Biochemist: How does a nanobody grip a largely helical patch where aromatic rings and methionines lie among charged side chains? That is the problem at this site on a protein adenylyltransferase.

The target sequence is: MDALALLRQATPELKKRFGVAKIGLFGSYVRGEERPDSDVDVLVLFREEETFDNYMDCKFYLEDLFGRKVDLVMEGAIKKRLRPYIISEVVYA

The starting nanobody is: QLQLVESGGGLVQAGGSMRLSCAASRNIIDYEMGWHRQAPGKQRELVAKIRGTSTDYADSVKGRFTISRDNTKNTVYLQMNSLKVEDTAVYYCAALSFYESTGYWGQGTQVTVSS

Predicted starting complex, target first:
Amino acid sequence: MDALALLRQATPELKKRFGVAKIGLFGSYVRGEERPDSDVDVLVLFREEETFDNYMDCKFYLEDLFGRKVDLVMEGAIKKRLRPYIISEVVYA
Amino acid sequence: QLQLVESGGGLVQAGGSMRLSCAASRNIIDYEMGWHRQAPGKQRELVAKIRGTSTDYADSVKGRFTISRDNTKNTVYLQMNSLKVEDTAVYYCAALSFYESTGYWGQGTQVTVSS
């Protein structure tokens, strides 16, 4: 599975349906270290305040797209100690 | 990591009632919780959500369904009354923590409403 290609192809719909401003991959899928059962780590920024609806619907859409669990992380709520590591490796769609 | 396990689904006659439960693997006090459903061939749709004491419902279920939570049992409920055949779907529990920027889905429980 080419997760980055799938994400880039889906980006117009993600922006339109869920109010996504920016979206990218990080973690094992970016580092090429993923196992067959690895969750897909996704970083998202919404244009407006995120809601239960847009977050959960976006997460479900992405899980259907990738055929596996997605750890969908909101950019504004990254834990301070993790931020340098995530931001340094993220690949935006 | 939060795990969500739904229960209480099954077969029920139209006009009947059913209560779904969603047991969480840890404390849910800081989570917004909700129920979604997906009928065959349709998109998953929000049914109800609860944050603190604030609740919200899809128009199609208002007045018939009630979401509630028991934080001491880490459990969320969906009371479904006056069930209709169109309520037939797999019902999924959802949880979102804005503090952790993470959300979770359960595996779902089937609800089938027969005429």

Structural biologist: It has to cover the greasy groups without stranding the charges away from water. Every structure and binding outcome here is computed, and none is measured. Numbering runs sequentially along each chain, with no antibody scheme.

Biochemist: Round one makes the binder changes E32Y and A94K. Glu32 in CDR1 rests on target Phe52, and Ala94 in CDR3 meets target Phe52 and Met56. What happens?

Structural biologist: The variant is predicted to bind far worse than the start, with no reliable placement on the target. A long, charged lysine probably suits that hydrophobic spot poorly, though the tyrosine may share the blame.

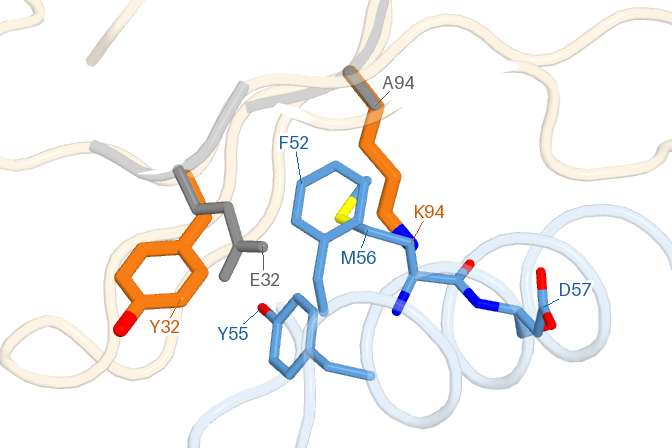
E32Y and A94K laid onto the earlier pose near target Phe52 and Met56, with old side chains gray, new ones orange and target residues blue. In every panel, a dashed line is a polar contact in that particular model; a bond that most other predictions lack is treated as absent in the text.

Biochemist: Round two pairs E32N, again at target Phe52, with S97T, at a CDR3 serine lacking any steady contact.

Structural biologist: This is expected to be a much weaker binder. No trustworthy complex emerges, and the old contacts do not explain why such modest changes cost so much.

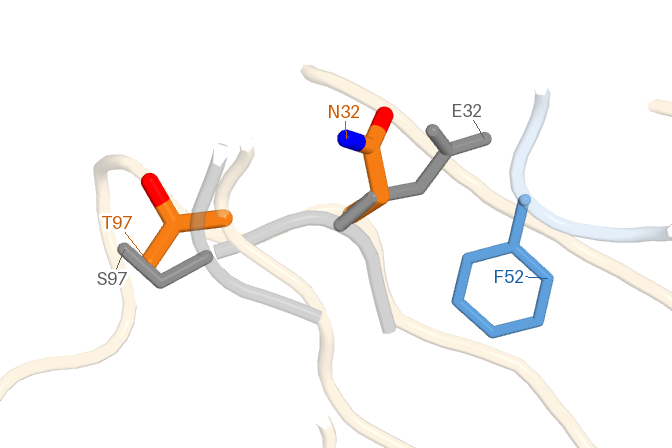
E32N and S97T, shown with target Phe52.

Biochemist: Round three tries S97R, F98L and Y104D, all in CDR3. Ser97 has no regular partner, Phe98 lies against target Glu50, and Tyr104 grazes target Met56 and Lys59.

Structural biologist: Predicted binding is about the same, so the start remains the running best. Leu98 lies against target Met74, Arg97 finds no partner, and Asp104 stays peripheral. Binder Ser101 gains a backbone hydrogen bond to target Tyr55. These changes may each be tolerated, or their effects may cancel.

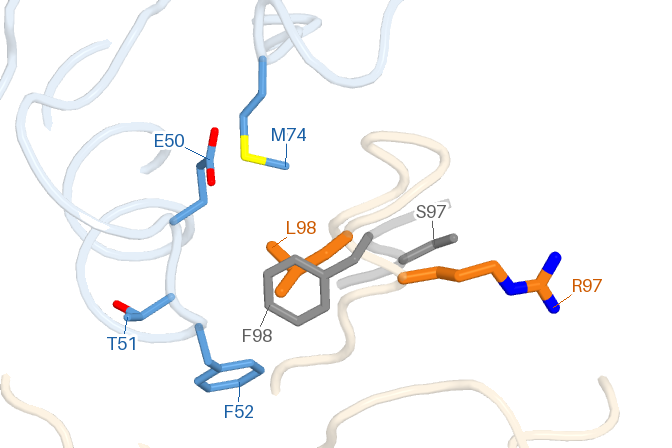
F98L and S97R beside target Glu50, Thr51, Phe52 and Met74.

Biochemist: What about round four, with E32Y, S54E and F98P? Glu32 and Phe98 touch target Phe52 and Glu50 respectively, while Ser54 in CDR2 makes no lasting contact.

Structural biologist: It is predicted to bind far worse, and its position is uncertain. Proline may distort CDR3, or tyrosine may crowd the target's Phe52.

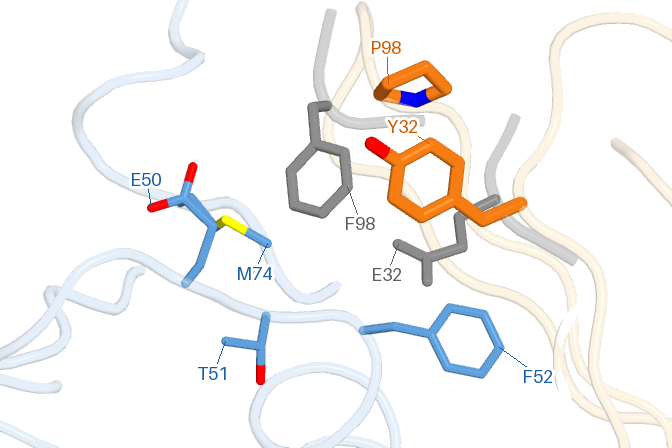
F98P and E32Y near target Glu50, Thr51, Phe52 and Met74.

Biochemist: Round five uses only E32Y and F98P, altering those same contacts with target Phe52 and Glu50.

Structural biologist: Again a much weaker binder is expected, with no dependable complex. The loss therefore does not require S54E, but the other two changes remain entangled.

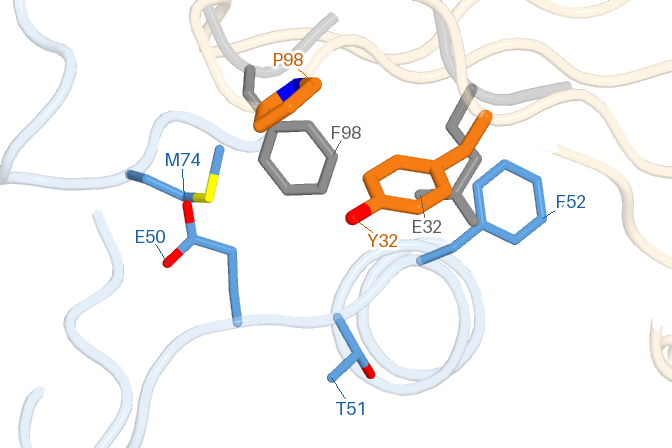
F98P and E32Y, with target Glu50 and Phe52 in view.

Biochemist: Round six combines E32F, M33K and A95M. Glu32 leans on target Phe52, Met33 brushes it, and Ala95 brushes both it and target Met56.

Structural biologist: That combination is predicted to bind far worse and has no clear docking position. Extra bulk around the target ring is one possible cause, and lysine might also disturb the nanobody's core.

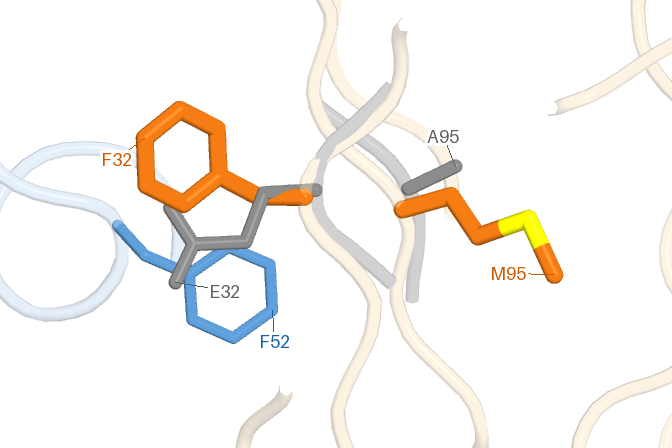
E32F and A95M around target Phe52.

Biochemist: Round seven brings M33A and E100R. Met33 only skims target Phe52, and Glu100 in CDR3 has no steady partner.

Structural biologist: This one is predicted to bind better and becomes the running best, carrying both changes forward. Ala33 still skims the ring and Arg100 holds nothing steadily, so these contacts do not explain the gain. The charge reversal might suit the site's acidic residues from a distance.

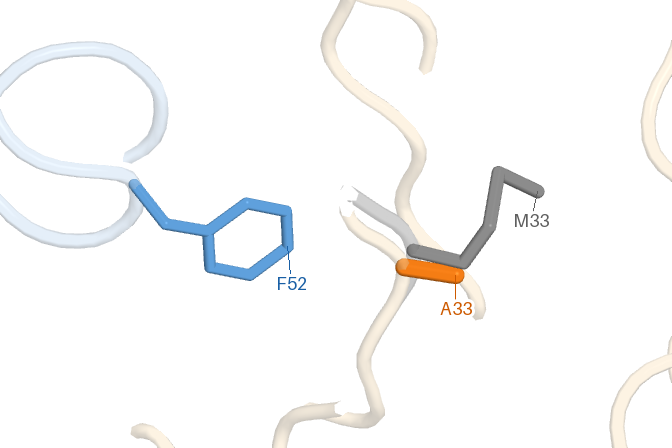
M33A beside target Phe52.

Biochemist: Round eight makes E32D, L96N and G103Y. Glu32 touches target Phe52. In CDR3, Leu96 sits against target Phe52 and Tyr55, and the Gly103 backbone hydrogen-bonds to that tyrosine.

Structural biologist: It is expected to be a far weaker binder than the running best, with no convincing fit. Asparagine probably covers the two rings poorly, and there may be no room for tyrosine in place of glycine.

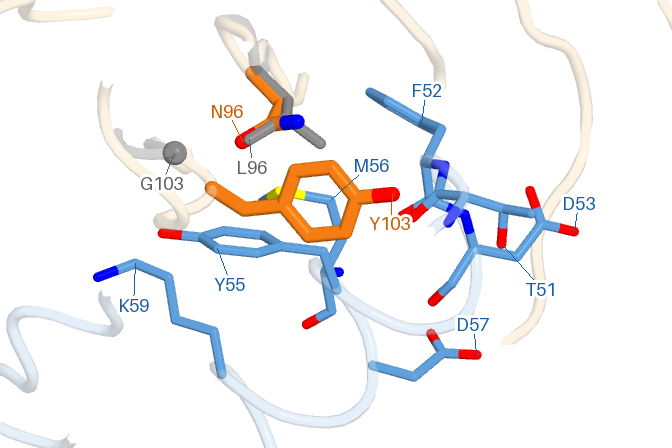
G103Y and L96N laid onto the earlier pose near target Phe52, Tyr55 and Lys59.

Biochemist: Round nine has A94I, S101W and Y104E. Ala94 meets target Phe52 and Met56, and Tyr104 grazes target Met56 and Lys59. Ser101 nestles against target Val73 and Met74, hydrogen-bonding to the Met74 backbone and target Tyr55.

Structural biologist: The design is predicted to bind much worse, leaving its contacts undefined. Two small, closely fitted residues grow at once, which may hold the surfaces apart.

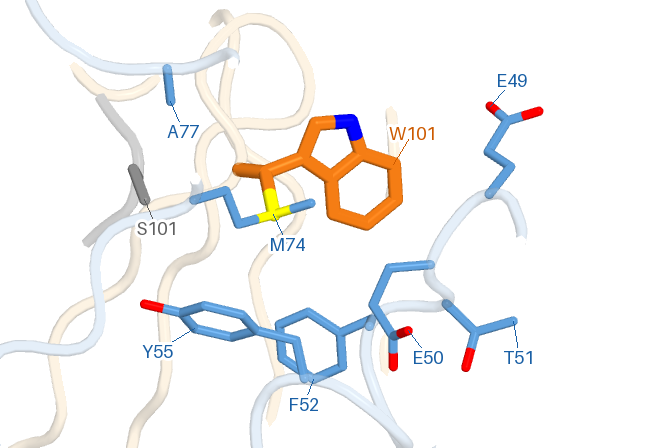
S101W with target Tyr55, Met74 and Ala77.

Biochemist: And round ten, with Y99T, S101V and G103Y? Tyr99 just reaches target Ala77, Ser101 bonds to target Met74 and Tyr55, and Gly103 also bonds to that tyrosine.

Structural biologist: A far weaker binder is expected, without a credible bound arrangement. Valine lacks serine's hydroxyl, and both it and the new tyrosine could obstruct the loop's close approach.

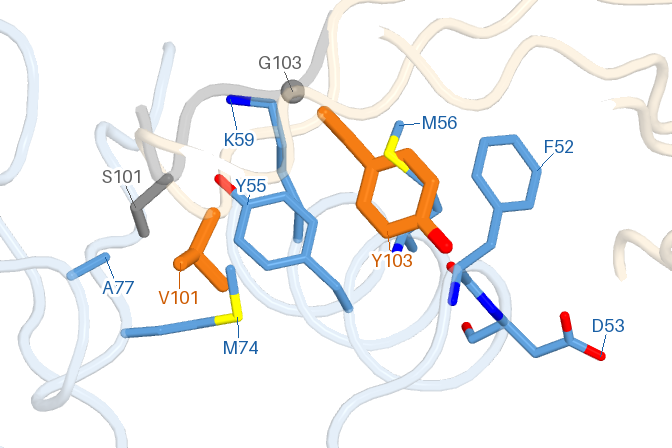
S101V and G103Y laid onto the earlier pose near target Tyr55, Lys59 and Met74.

Biochemist: Round eleven tries L96W and G103V, where leucine covers target Phe52 and Tyr55 and glycine bonds to the latter.

Structural biologist: It is predicted to bind far worse and cannot be placed with confidence. Both replacements are hydrophobic, so greasiness alone seems insufficient. Size and shape probably matter too.

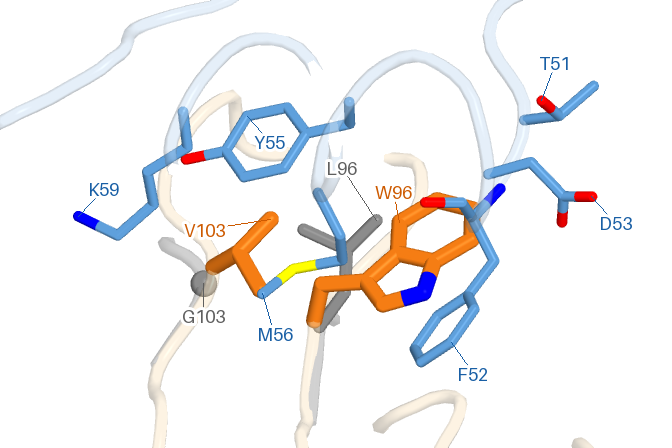
L96W and G103V laid onto the earlier pose near target Phe52, Tyr55 and Met56.

Biochemist: Round twelve combines E32Y, K49T and L96N. All three old residues touch target Phe52. Leu96 also meets target Tyr55, and Lys49 in CDR2 forms a salt bridge with target Asp53.

Structural biologist: This is expected to be a much weaker binder, with no reliable interface. Threonine cannot keep the salt bridge, and the lining around the target ring is probably disrupted on several sides.

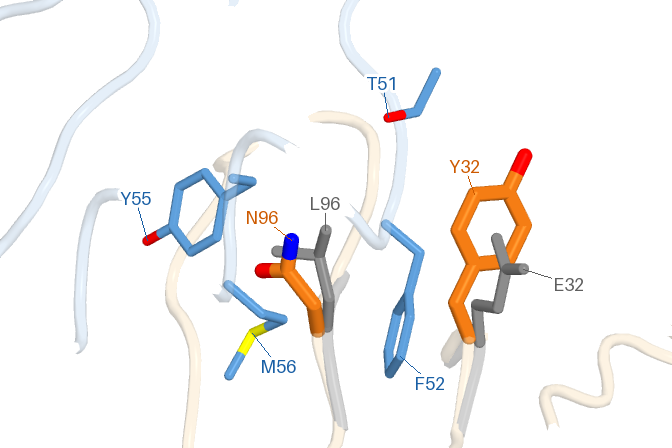
L96N and E32Y laid onto the earlier pose near target Phe52 and Tyr55.

Biochemist: Round thirteen makes D30N, E32V and S101G. Asp30 in CDR1 has no regular contact, Glu32 rests on target Phe52, and Ser101 engages target Tyr55, Val73 and Met74.

Structural biologist: A stronger binder is expected, and all three changes enter the running best. Val32 still rests on the ring, Gly101 makes a backbone-to-backbone hydrogen bond with target Met74, and framework Trp105 gains a bond to the backbone of target Met56. Glycine may let the loop settle against the target strand, though no change is isolated here.

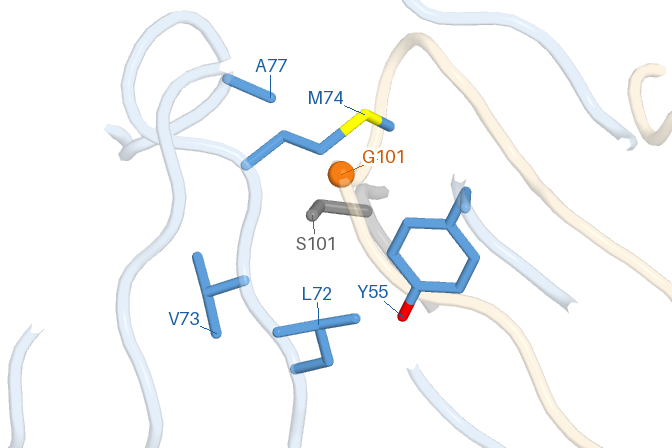
S101G beside target Tyr55, Val73 and Met74.

Biochemist: Round fourteen brings G34M, S97L and F98H. Gly34 in CDR1 brushes target Phe52, Ser97 brushes target Met74, and Phe98 now spans target Glu50, Thr51 and Met74.

Structural biologist: The variant is predicted to bind far worse, with its placement unresolved. Methionine may fill space that the target ring needs, and histidine offers a smaller, more polar face than phenylalanine.

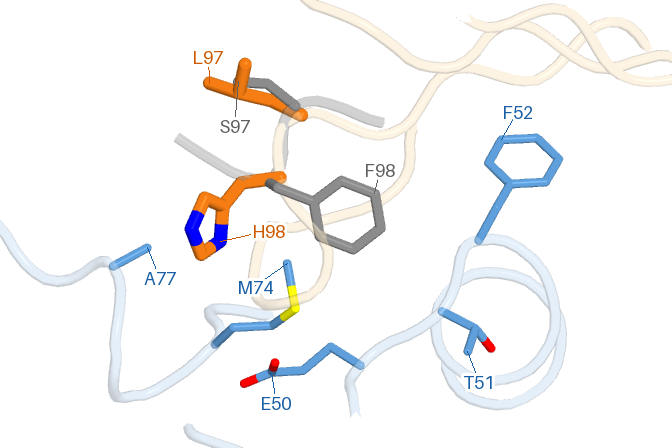
F98H and S97L laid onto the earlier pose near target Glu50, Thr51 and Met74.

Biochemist: Round fifteen has L96I, F98R and G101W. Leu96 covers target Phe52 and Tyr55, Phe98 spans target Glu50, Thr51 and Met74, and Gly101 bonds to that methionine's backbone.

Structural biologist: It is expected to be a far weaker binder, and no new contacts can be trusted. Tryptophan plausibly blocks the backbone pairing, although the altered branching and added charge could also contribute.

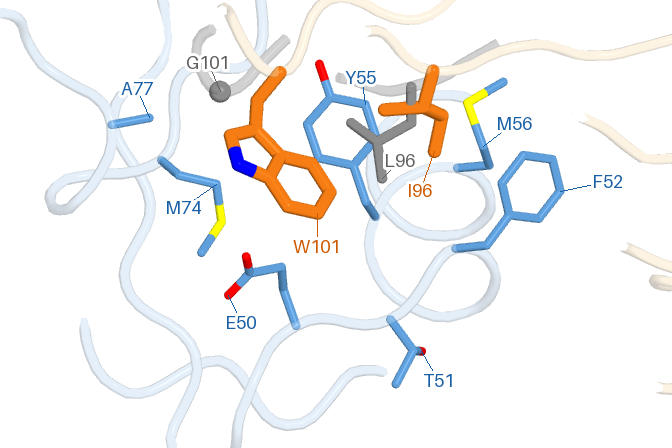
G101W and L96I near target Phe52, Tyr55 and Met74.

Biochemist: What of round sixteen, with V32E, F98Y and Y104N? Val32 touches target Phe52, Phe98 lies across target Glu50, Thr51 and Met74, and Tyr104 grazes target Met56 and Lys59.

Structural biologist: This design is predicted to bind better and takes over as the running best. Tyr98 keeps target Glu50 and Thr51 and hydrogen-bonds to the backbone of target Phe52. Asn104 settles against target Lys59. The restored Glu32 touches target Phe52, while framework Leu46 loses contact with it. The new CDR3 contacts may together account for the gain.

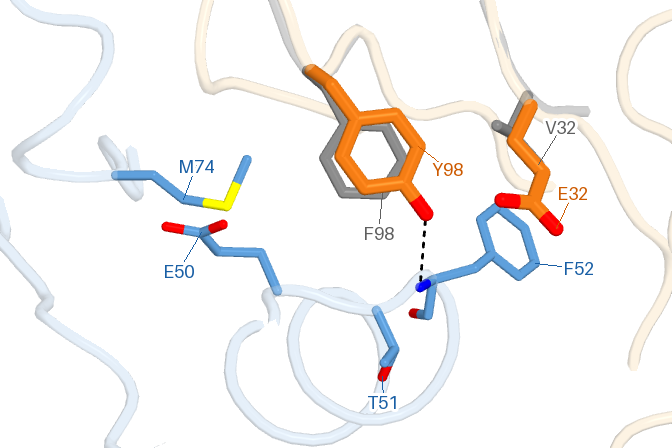
F98Y and V32E beside target Glu50, Thr51 and Phe52.

Biochemist: Round seventeen tries K49W, L96Q and G101M. Lys49 pairs with target Asp53 and flanks target Phe52, Leu96 covers that ring and target Tyr55, and Gly101 bonds to target Met74.

Structural biologist: A much weaker binder is expected, with no well-defined complex. Losing the salt bridge, putting an amide against the rings and crowding the strand could each hurt.

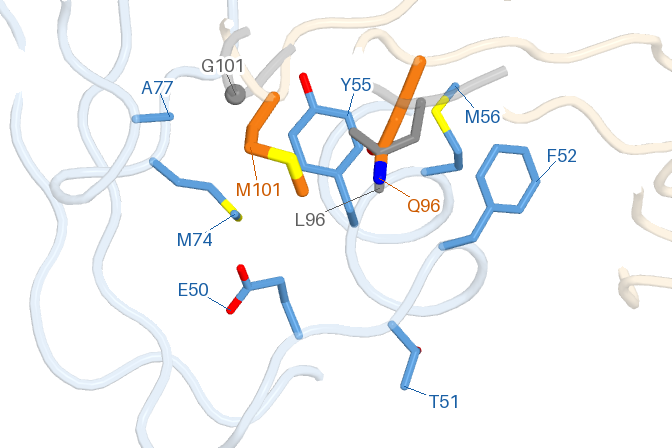
G101M and L96Q near target Phe52, Tyr55 and Met74.

Biochemist: Round eighteen makes Y98F and Y99E. Tyr98 lies on target Glu50 and Thr51 and bonds to the backbone of target Phe52, while Tyr99 skims target Ala77.

Structural biologist: It is predicted to bind about equally well, so the running best stays. Phe98 lies against all three of Tyr98's partners, and Glu99 still skims the alanine. The hydroxyl's bond thus looks dispensable, which cautions against crediting it for round sixteen.

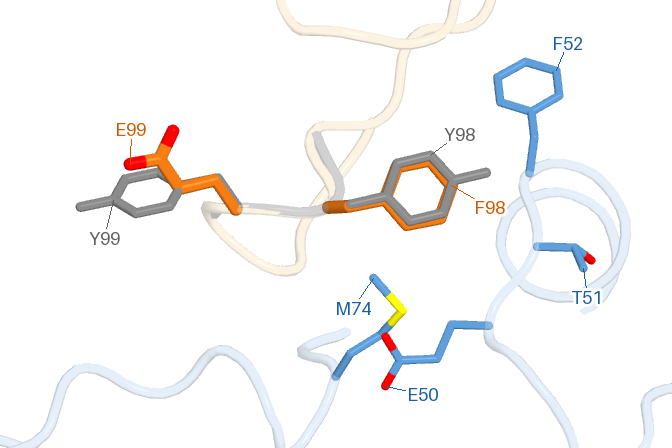
Y98F and Y99E with target Glu50, Thr51, Phe52 and Met74.

Biochemist: Round nineteen combines E32Y, A94L and G101A. Glu32 meets target Phe52, Ala94 meets target Phe52 and Met56, and Gly101 pairs with the backbone of target Met74.

Structural biologist: It is predicted to bind far worse, without a dependable fit. Crowding around the target ring is plausible, so the loss cannot be pinned on Ala101's added methyl.

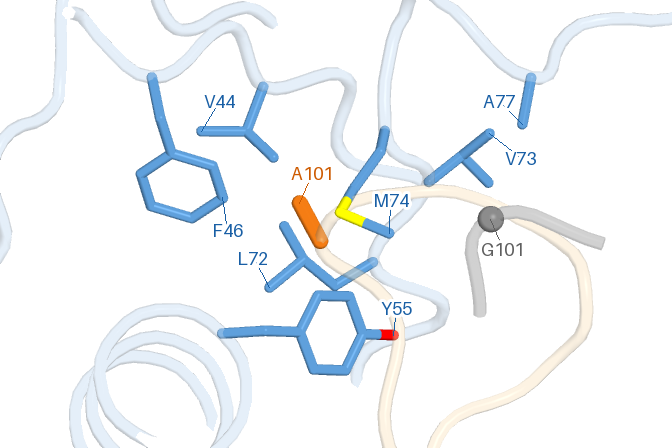
G101A laid onto the earlier pose near target Tyr55, Val73 and Met74.

Biochemist: Which design is best overall?

Structural biologist: The one from round sixteen: QLQLVESGGGLVQAGGSMRLSCAASRNIINYEAGWHRQAPGKQRELVAKIRGTSTDYADSVKGRFTISRDNTKNTVYLQMNSLKVEDTAVYYCAALSYYRGTGNWGQGTQVTVSS

It differs from the start by D30N, M33A, F98Y, E100R, S101G and Y104N. It is expected to be a far stronger binder, and its interface is modelled with confidence.

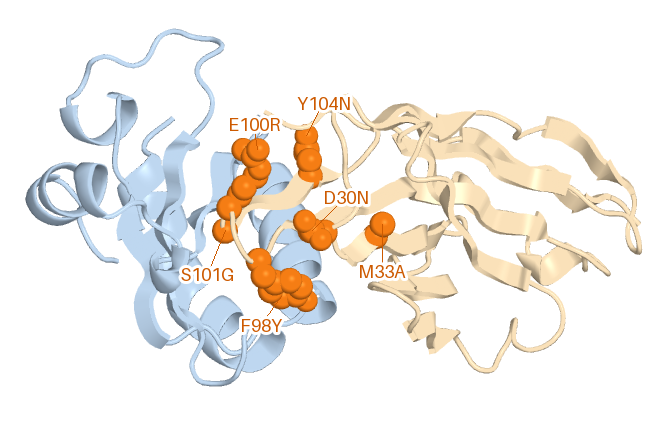
The whole final complex, with the target pale blue, the binder pale orange and side chains that differ from the start as orange spheres.

Biochemist: So what does this target want from a binder?

Structural biologist: The predictions favor a snug enclosure for target Phe52, built from binder Glu32, His36, Lys49, Ala94 and Leu96. That means glutamate or valine at 32, a small residue at 94, leucine at 96 reaching target Tyr55, and lysine at 49 pairing with target Asp53. From the framework, Trp105 covers target Met56, Lys59 and Phe60, and Arg44 also meets that last ring.

In CDR3, they favor phenylalanine or tyrosine at 98, with leucine apparently tolerated, and glycines at 101 and 103, whose backbones bond to target Met74 and Tyr55. Serine also fits at 101, and positions 99, 100 and 104 seem more accommodating.

They disfavor designs with aromatics at 32, bulk at 94, 101 or 103, proline at 98, or replacements for Lys49 and Leu96. Because the changes come in groups, each of these preferences is an inference from the pattern across rounds.